# Variants of a minibinder against small ribosomal subunit protein uS17

The target is small ribosomal subunit protein uS17.

Target sequence: MSQRGNRKTQVGVVVSDKMDKTVVVRVSHLVKHPVYNKYIKRSVKYKAHDTDNSCKTGDRVLIVETRPLSKDKRWKVRQIIDRVE

Starting binder sequence: SVEYHVRQFMHDSDFRAFARREGLSPLESRRLLRVTIRRMLADQSDEDGADFMDYLRRIYRLVRAGEVSAQ

In silico complex, binder last:
């Protein structure tokens, strides 16, 4: 879902922080299945830029859409919402 | 947002049938929906495609048993 100003945001959980300045964030939604007409959980993984290497696996983060930083990296961590622990 | 989904589910036929069967008030329904949505979206299991009503029934059982608090 796009917002005014062409920048989309997502909230998700960091599932990998093994790469330098890059985290994998899992974003989950409840969607209505078009065939079965039931609500199901759908998840998508995004690579997001973590400029300071500050995110850890388990952290809940806000990511924002950005210009492509690499082939598969079009998101940047804007904020850590909840830290694990 | 959680409240957006709560509004959608208050009109969902499967949930409405469940709420009627269990005798839930609108307030109780919204409380159950909130806790269920929050837990389901926070769940870090690898299960993709998990059915919402199945998950809700499990949460309801735990709420009834006093193991989960509905806010």
């Amino acid at each position: 879902m796009s917002q005014r100003g062409n920048r989309k945001t997502q909230v998700g959980v960091v599932v990998s922080d093994k790469m330098d300045k890059t985290v994998v964030v899992r974003v989950s939604h409840l969607v209505k299945h078009p065939v079965y007409n039931k609500y199901i959980k759908r998840s998508v993984k995004y690579k997001a830029h973590d400029t300071d290497n500050s995110c850890k696996t388990g952290d809940r983060v806000l990511i924002v859409e950005t210009r492509p930083l690499s082939k598969d990296k079009r998101w940047k961590v804007r904020q850590i919402i909840d830290r694990v622990e | 947002s959680v409240e957006y989904h709560v509004r959608q589910f208050m009109h969902d036929s499967d949930f409405r049938a469940f709420a009627r069967r269990e005798g839930l008030s609108p307030l109780e329904s919204r409380r159950l929906l909130r806790v269920t949505i929050r837990r389901m979206l926070a769940d870090q299991s690898d299960e993709d495609g998990a059915d919402f009503m199945d998950y809700l029934r499990r949460i309801y059982r735990l709420v009834r048993a006093g193991e989960v608090s509905a806010q």

Every structure and binding outcome described here is a computational prediction, not a measurement.

## 1. p.Asp43Tyr

The mutation p.Asp43Tyr is predicted to impair binding relative to the starting design. Asp43 lies in the binder loop after helix 3, where its backbone forms a hydrogen bond to target Lys41. With tyrosine there, the binder cannot be placed reliably, so its new contacts are unknown. One possibility is that the short aspartate supports a loop shape that a bulky ring disturbs. The starting design remains the running best.

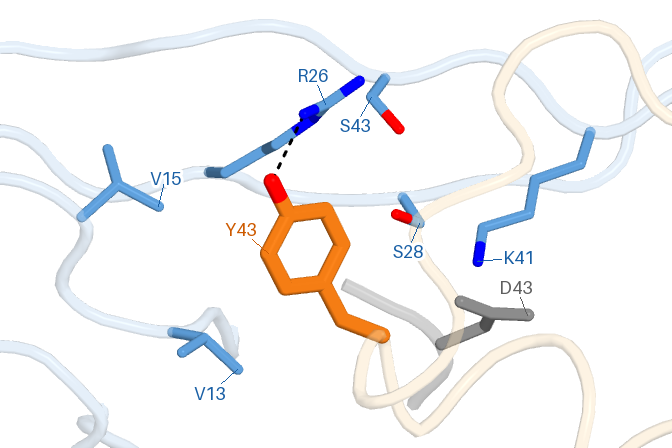
Binder p.Asp43Tyr, with the old side chain in gray, the new one in orange, and target Val13, Val15, Arg26, Ser28, Lys41 and Ser43 in blue. Here and below, any dashes link polar atoms that lie close in one sampled model; the discussion ignores those that don't recur across predictions.

## 2. p.Asp51Thr

For p.Asp51Thr, near the other end of the same loop, the predicted effect is negative. Both aspartate and threonine only graze target Lys38, Tyr39 and Ile40, so the contacts do not explain the result. Losing a negative charge near target Lys38 may remove a useful attraction. The binder keeps Asp51.

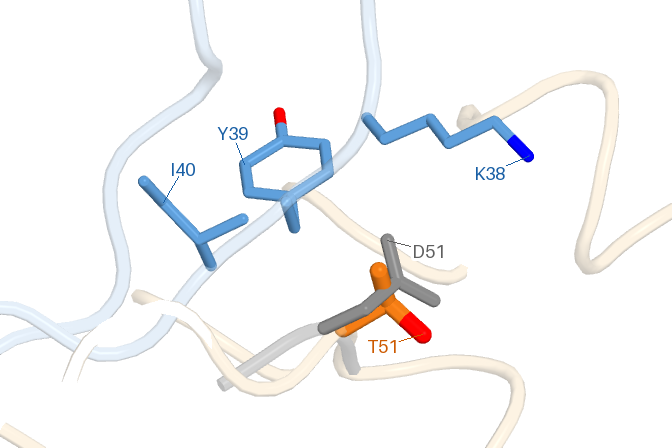
Binder p.Asp51Thr beside target Lys38, Tyr39 and Ile40.

## 3. p.Leu41Asn

The calculation strongly disfavors p.Leu41Asn. Binder Leu41, in helix 3, rests against Ser28 and His29 on a target strand, whereas the asparagine variant has no dependable bound arrangement. Asparagine is close to leucine in shape, but its amide is costly to bury without hydrogen bond partners, which suggests that this spot needs a nonpolar group. The mutation is dropped.

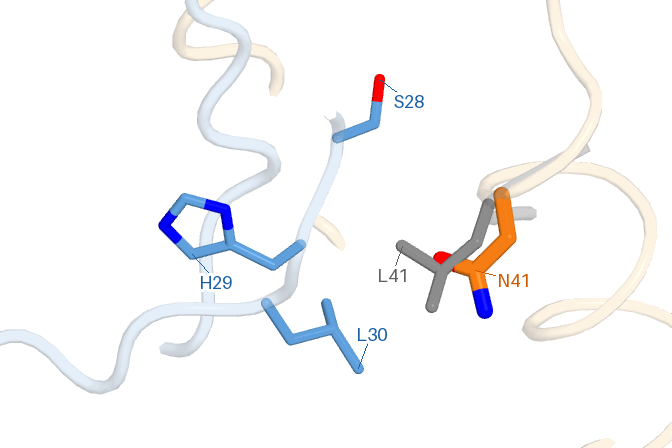
Binder p.Leu41Asn with target Ser28, His29 and Leu30.

## 4. p.Leu41Lys

At the same position, p.Leu41Lys is predicted to destabilize the complex. The model is too uncertain to show what replaces the leucine's contacts with target Ser28 and His29. The penalty is smaller than for asparagine, perhaps because the hydrocarbon stem of lysine partly mimics leucine while its charged tip can reach water. Both variants point to a hydrophobic preference, and binder Leu41 stays.

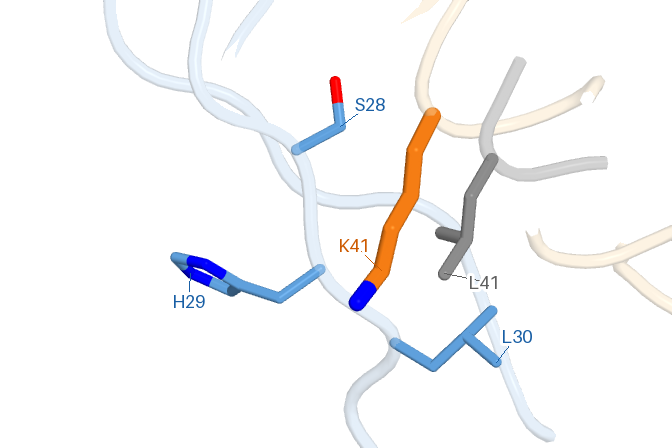
Binder p.Leu41Lys with target Ser28, His29 and Leu30.

## 5. p.Gly49Trp and p.Ala50Trp

Together, p.Gly49Trp and p.Ala50Trp have a large negative predicted effect. In the running best, both loop residues form main-chain hydrogen bonds with the backbone of target Lys41. The variant yields no trustworthy placement. Backbone pairing needs a close approach, which large indole rings could obstruct, and glycine may also allow a bend that other residues resist. Neither mutation can be blamed individually, and neither is kept.

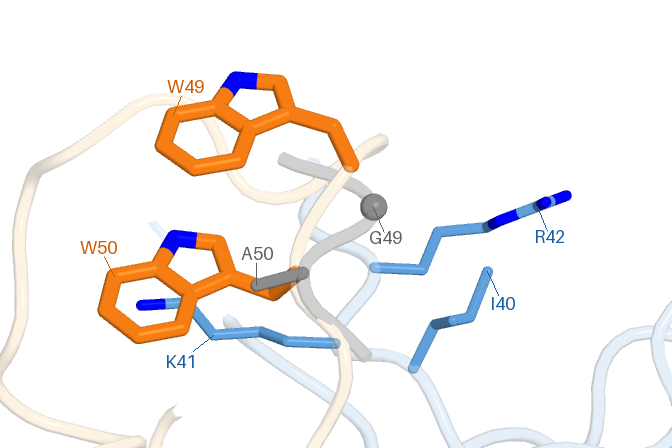
Binder p.Gly49Trp and p.Ala50Trp alongside target Ile40, Lys41 and Arg42.

## 6. p.Phe52Trp

The variant p.Phe52Trp is predicted to impair binding severely. Phe52, in binder helix 4, nestles against target Leu30 and Tyr39 and pairs its backbone with that of Tyr39. How the tryptophan variant sits on the target is unresolved. Although both residues are aromatic, the larger ring may not fit without pulling the backbones apart. Phe52 is retained.

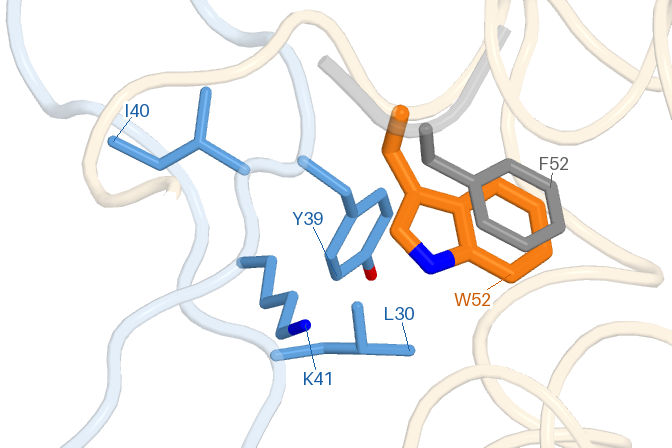
Binder p.Phe52Trp among target Leu30, Tyr39, Ile40 and Lys41.

## 7. p.Asp46Val

The mutation p.Asp46Val is predicted to stabilize the complex. Asp46, in the binder loop, has no consistent contact with the target. Val46 leans on target Lys41 and hydrogen bonds to it through the binder backbone, while binder Leu41 gains contact with target Leu30.

An acid might seem the natural neighbor for lysine, but lysine also offers a long nonpolar stem. Valine plausibly uses that surface and helps settle the loop. This variant becomes the running best.

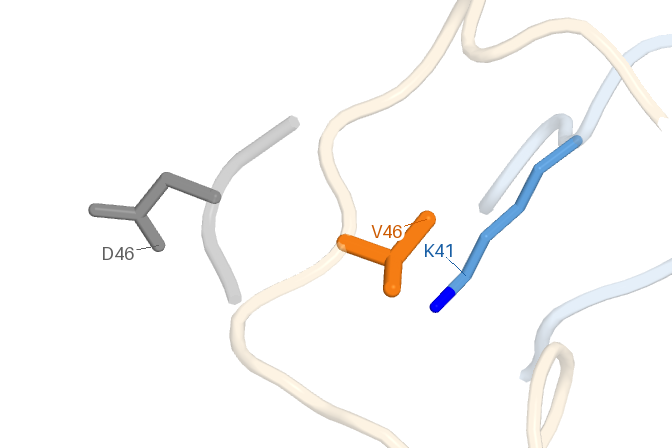
Binder p.Asp46Val near target Lys41, with the old binder superimposed on the new pose.

## 8. p.Met40Phe and p.Gln44Pro

Combining p.Met40Phe with p.Gln44Pro leaves predicted binding essentially unchanged. In binder helix 3, Phe40 preserves the methionine's contacts with target Leu30 and Lys41, including the backbone hydrogen bond to Lys41, and also reaches target Ile40. In the loop, Gln44 lies against target Val13 and hydrogen bonds to target Arg26, whereas Pro44 merely brushes Arg26. A gain and a loss may cancel, though the pair does not separate them. Neither mutation is carried forward.

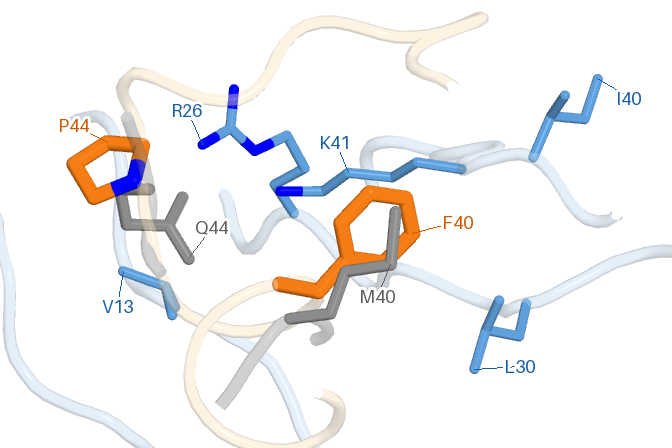
Binder p.Met40Phe and p.Gln44Pro with target Val13, Arg26, Leu30, Ile40 and Lys41.

## 9. p.Phe9Leu

In binder helix 1, p.Phe9Leu is favored by the calculation. Phe9 touches target Leu30 and Tyr39 in the running best, and Leu9 retains only Tyr39. Elsewhere, binder Asp12 comes to rest on target Tyr39, and binder Met40 loses touch with target Leu30.

These contacts do not clearly account for the gain. The smaller leucine may let the helix sit more comfortably against the tyrosine. Leu9 joins Val46 in the running best.

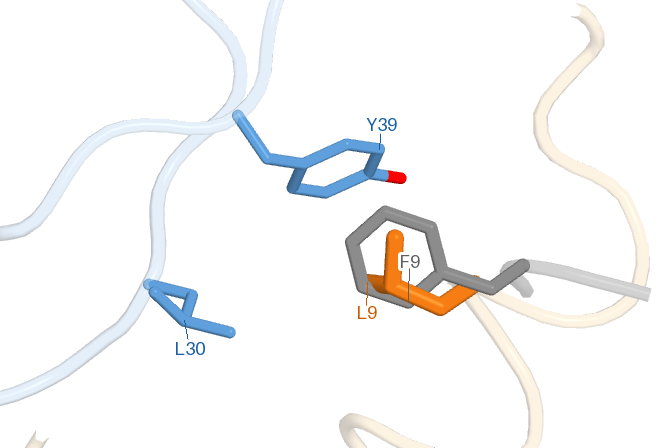
Binder p.Phe9Leu next to target Leu30 and Tyr39.

## 10. p.Ile37Trp

The predicted effect of p.Ile37Trp, in binder helix 3, is negative. Tryptophan contacts target Leu30 just as isoleucine does, but its neighbors change: binder Met40 regains contact with that leucine, and binder His5 loses it. Several binder side chains converge on this target residue, so enlarging one may crowd out another. The running best keeps Ile37.

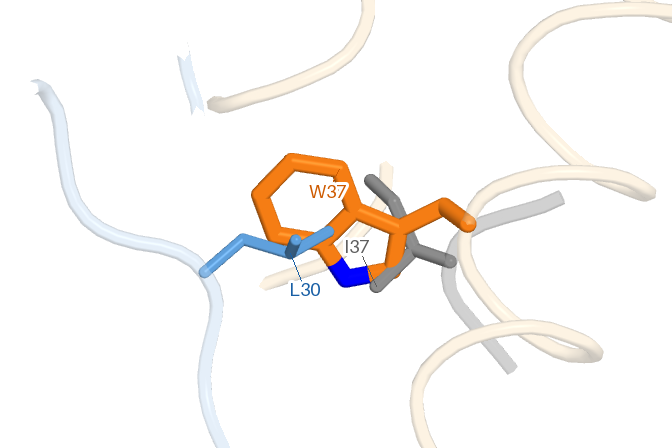
Binder p.Ile37Trp beside target Leu30.

## 11. p.Glu47Leu

The calculation is about neutral toward p.Glu47Leu. Glutamate and leucine alike make only glancing contact with target Lys41 from this loop position. Although it adjoins binder Val46, the site seems to offer little target surface for a hydrophobic side chain to cover. The mutation is not adopted.

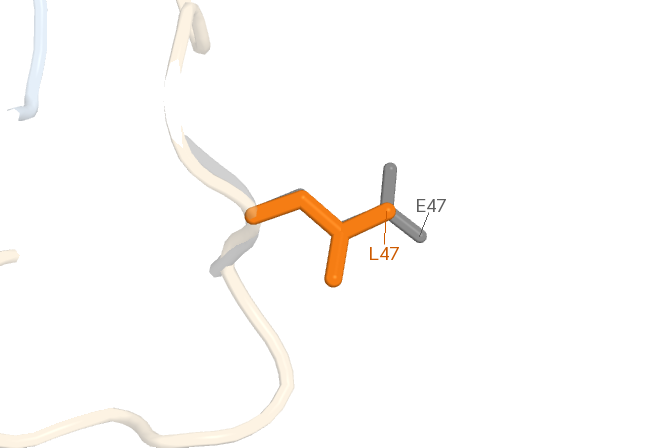
Binder p.Glu47Leu, with no target residue near enough to be drawn.

## 12. p.Asp12Phe and p.Ala42Phe

The pair p.Asp12Phe and p.Ala42Phe is predicted to improve binding. Asp12, in the loop after binder helix 1, contacts only target Tyr39, while Phe12 spreads across target Asn37, Lys38 and Tyr39. In helix 3, Ala42 scarcely reaches target Val13, while Phe42 covers target Val11, Val13 and Arg60. Binder Ser13 also gains a hydrogen bond to target Asn37, and binder Met40 returns to target Leu30.

Each ring appears to bury surface that the smaller residue leaves open, and the valines are natural partners for a nonpolar group. The credit cannot be divided between the mutations, and both enter the running best.

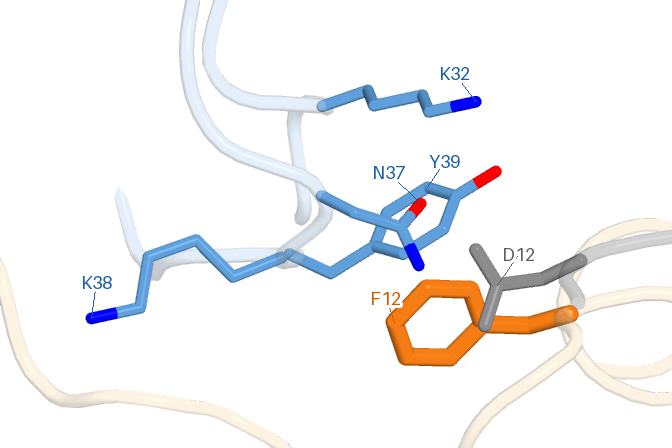
Binder p.Asp12Phe with target Lys32, Asn37, Lys38 and Tyr39.

## 13. p.Met40Phe and p.Gln44Glu

The variant carrying p.Met40Phe and p.Gln44Glu is disfavored by the calculation. Binder Phe40 again adds target Ile40 to the methionine's contacts. Glu44 stays against target Val13 and replaces the glutamine's hydrogen bond to target Arg26 with a salt bridge. Farther along the loop, however, binder Asp48 loses its packing against target Arg42 and Ser43.

Another negative charge in an already acidic loop might shift it at a cost that the salt bridge cannot repay, although the phenylalanine could also contribute. The binder keeps Met40 and Gln44.

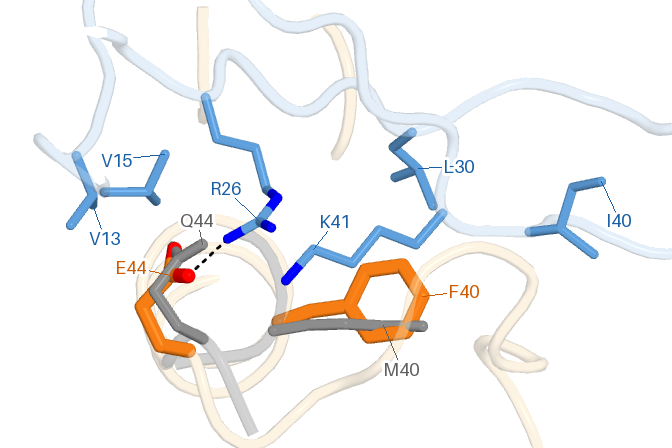
Binder p.Met40Phe and p.Gln44Glu with target Val13, Val15, Arg26, Leu30, Ile40 and Lys41.

## 14. p.Gln8Ile

With p.Gln8Ile, the predicted stability of the complex is about the same. Gln8, in binder helix 1, skims target Tyr39, and isoleucine makes fuller contact with it. Binder Leu9, Phe12 and Phe52 already engage that tyrosine, so there may be little left to gain from covering it further. The running best is unchanged.

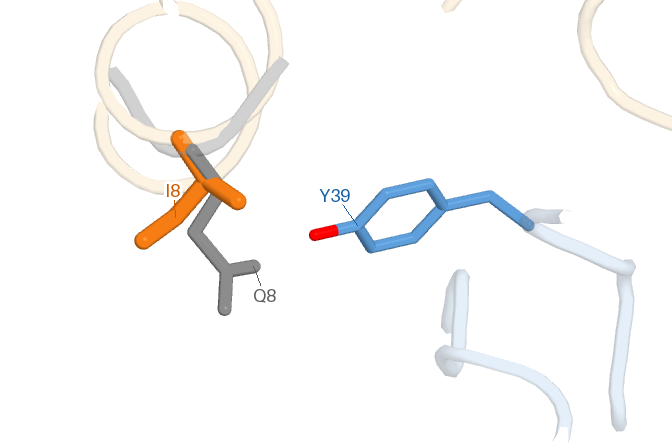
Binder p.Gln8Ile next to target Tyr39.

## 15. p.Ser13Asn

In binder helix 2, p.Ser13Asn has no clear predicted effect. Ser13 hydrogen bonds to target Asn37, whereas Asn13 finds no lasting partner on the target, and binder Phe12 loses contact with target Lys38. These interactions apparently contribute little, perhaps because water readily replaces a hydrogen bond at the edge of an interface. Ser13 stays.

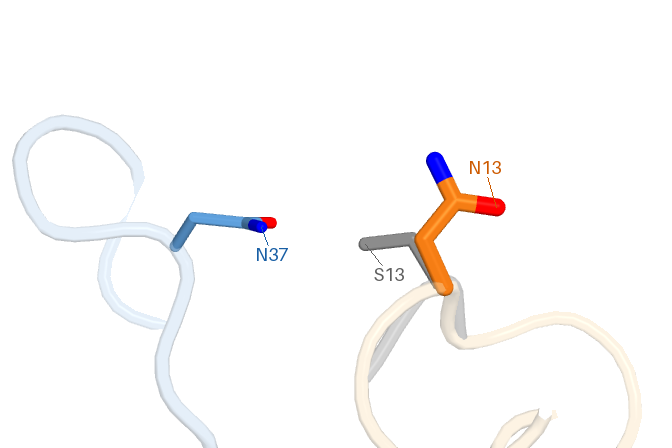
Binder p.Ser13Asn near target Asn37.

## 16. p.Ala50Gln

The calculation neither favors nor disfavors p.Ala50Gln appreciably. Glutamine preserves this loop position's backbone pairing with target Lys41, although binder Asp43 loses its own backbone hydrogen bond to that residue. An interaction made by the main chain can survive a change of side chain, which likely explains the tolerance. Variant 5 therefore does not imply that position 50 must be small. The mutation is not carried forward.

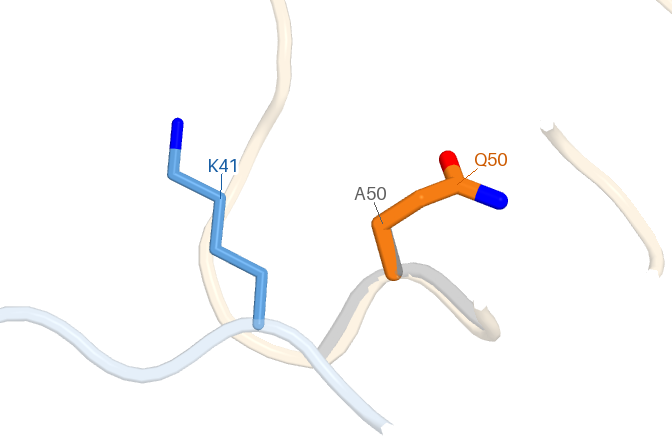
Binder p.Ala50Gln beside target Lys41.

## The final design and what the target favors

The best design overall is variant 12, which carries p.Phe9Leu, p.Asp12Phe, p.Ala42Phe and p.Asp46Val. It is predicted to bind far better than the starting design, and its interface is modelled with confidence.

Final binder sequence: SVEYHVRQLMHFSDFRAFARREGLSPLESRRLLRVTIRRMLFDQSVEDGADFMDYLRRIYRLVRAGEVSAQ

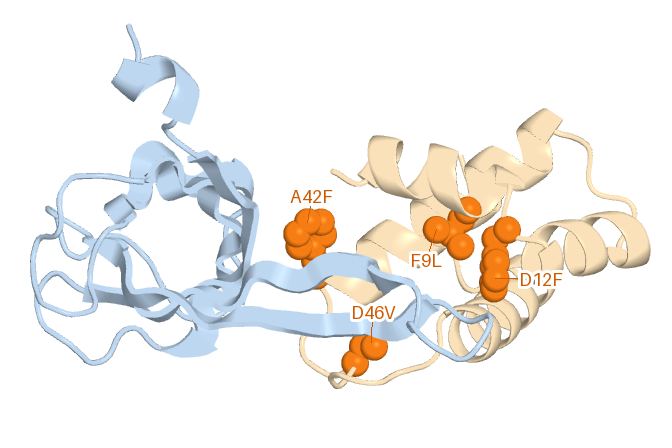
The whole final complex, with the target in pale blue, the binder in pale orange, and the side chains that differ from the start as orange spheres.

The predictions favor a binder that pairs its backbone with the target strand containing Tyr39 and Lys41. Binder Gly49, Ala50 and Phe52 provide that pairing, and the backbones of binder Met40, Asp43 and Val46 add hydrogen bonds to target Lys41. Polar side chains flank this region: binder Gln44 meets target Arg26, binder Asp48 meets target Ser43, and binder Asp51 forms a salt bridge with target Lys38 in the final model, consistent with the preference for aspartate over threonine.

They also favor nonpolar side chains sized to their sites. Around target Leu30 and Tyr39, that means leucine at binder positions 9 and 41, isoleucine at 37 and phenylalanine at 52, with binder His5 and Met40 also in contact. Valine suits binder position 46, beside target Lys41. Phenylalanines at binder positions 12 and 42 are favored as a pair, extending the interface to the target's Asn37 loop and its Val11 and Val13 patch.

The changes to avoid in the binder, according to the calculations, are asparagine or lysine at 41, tryptophan at 37 or 52, tyrosine at 43, tryptophans at 49 and 50 together, and Phe40 combined with Glu44. Positions 8, 13, 47 and 50 tolerate the single mutations tried, without gain. An added contact does not guarantee better predicted binding: the predictions favor covering open target surface while preserving the backbone pairing and leaving the side chains around target Leu30 uncrowded.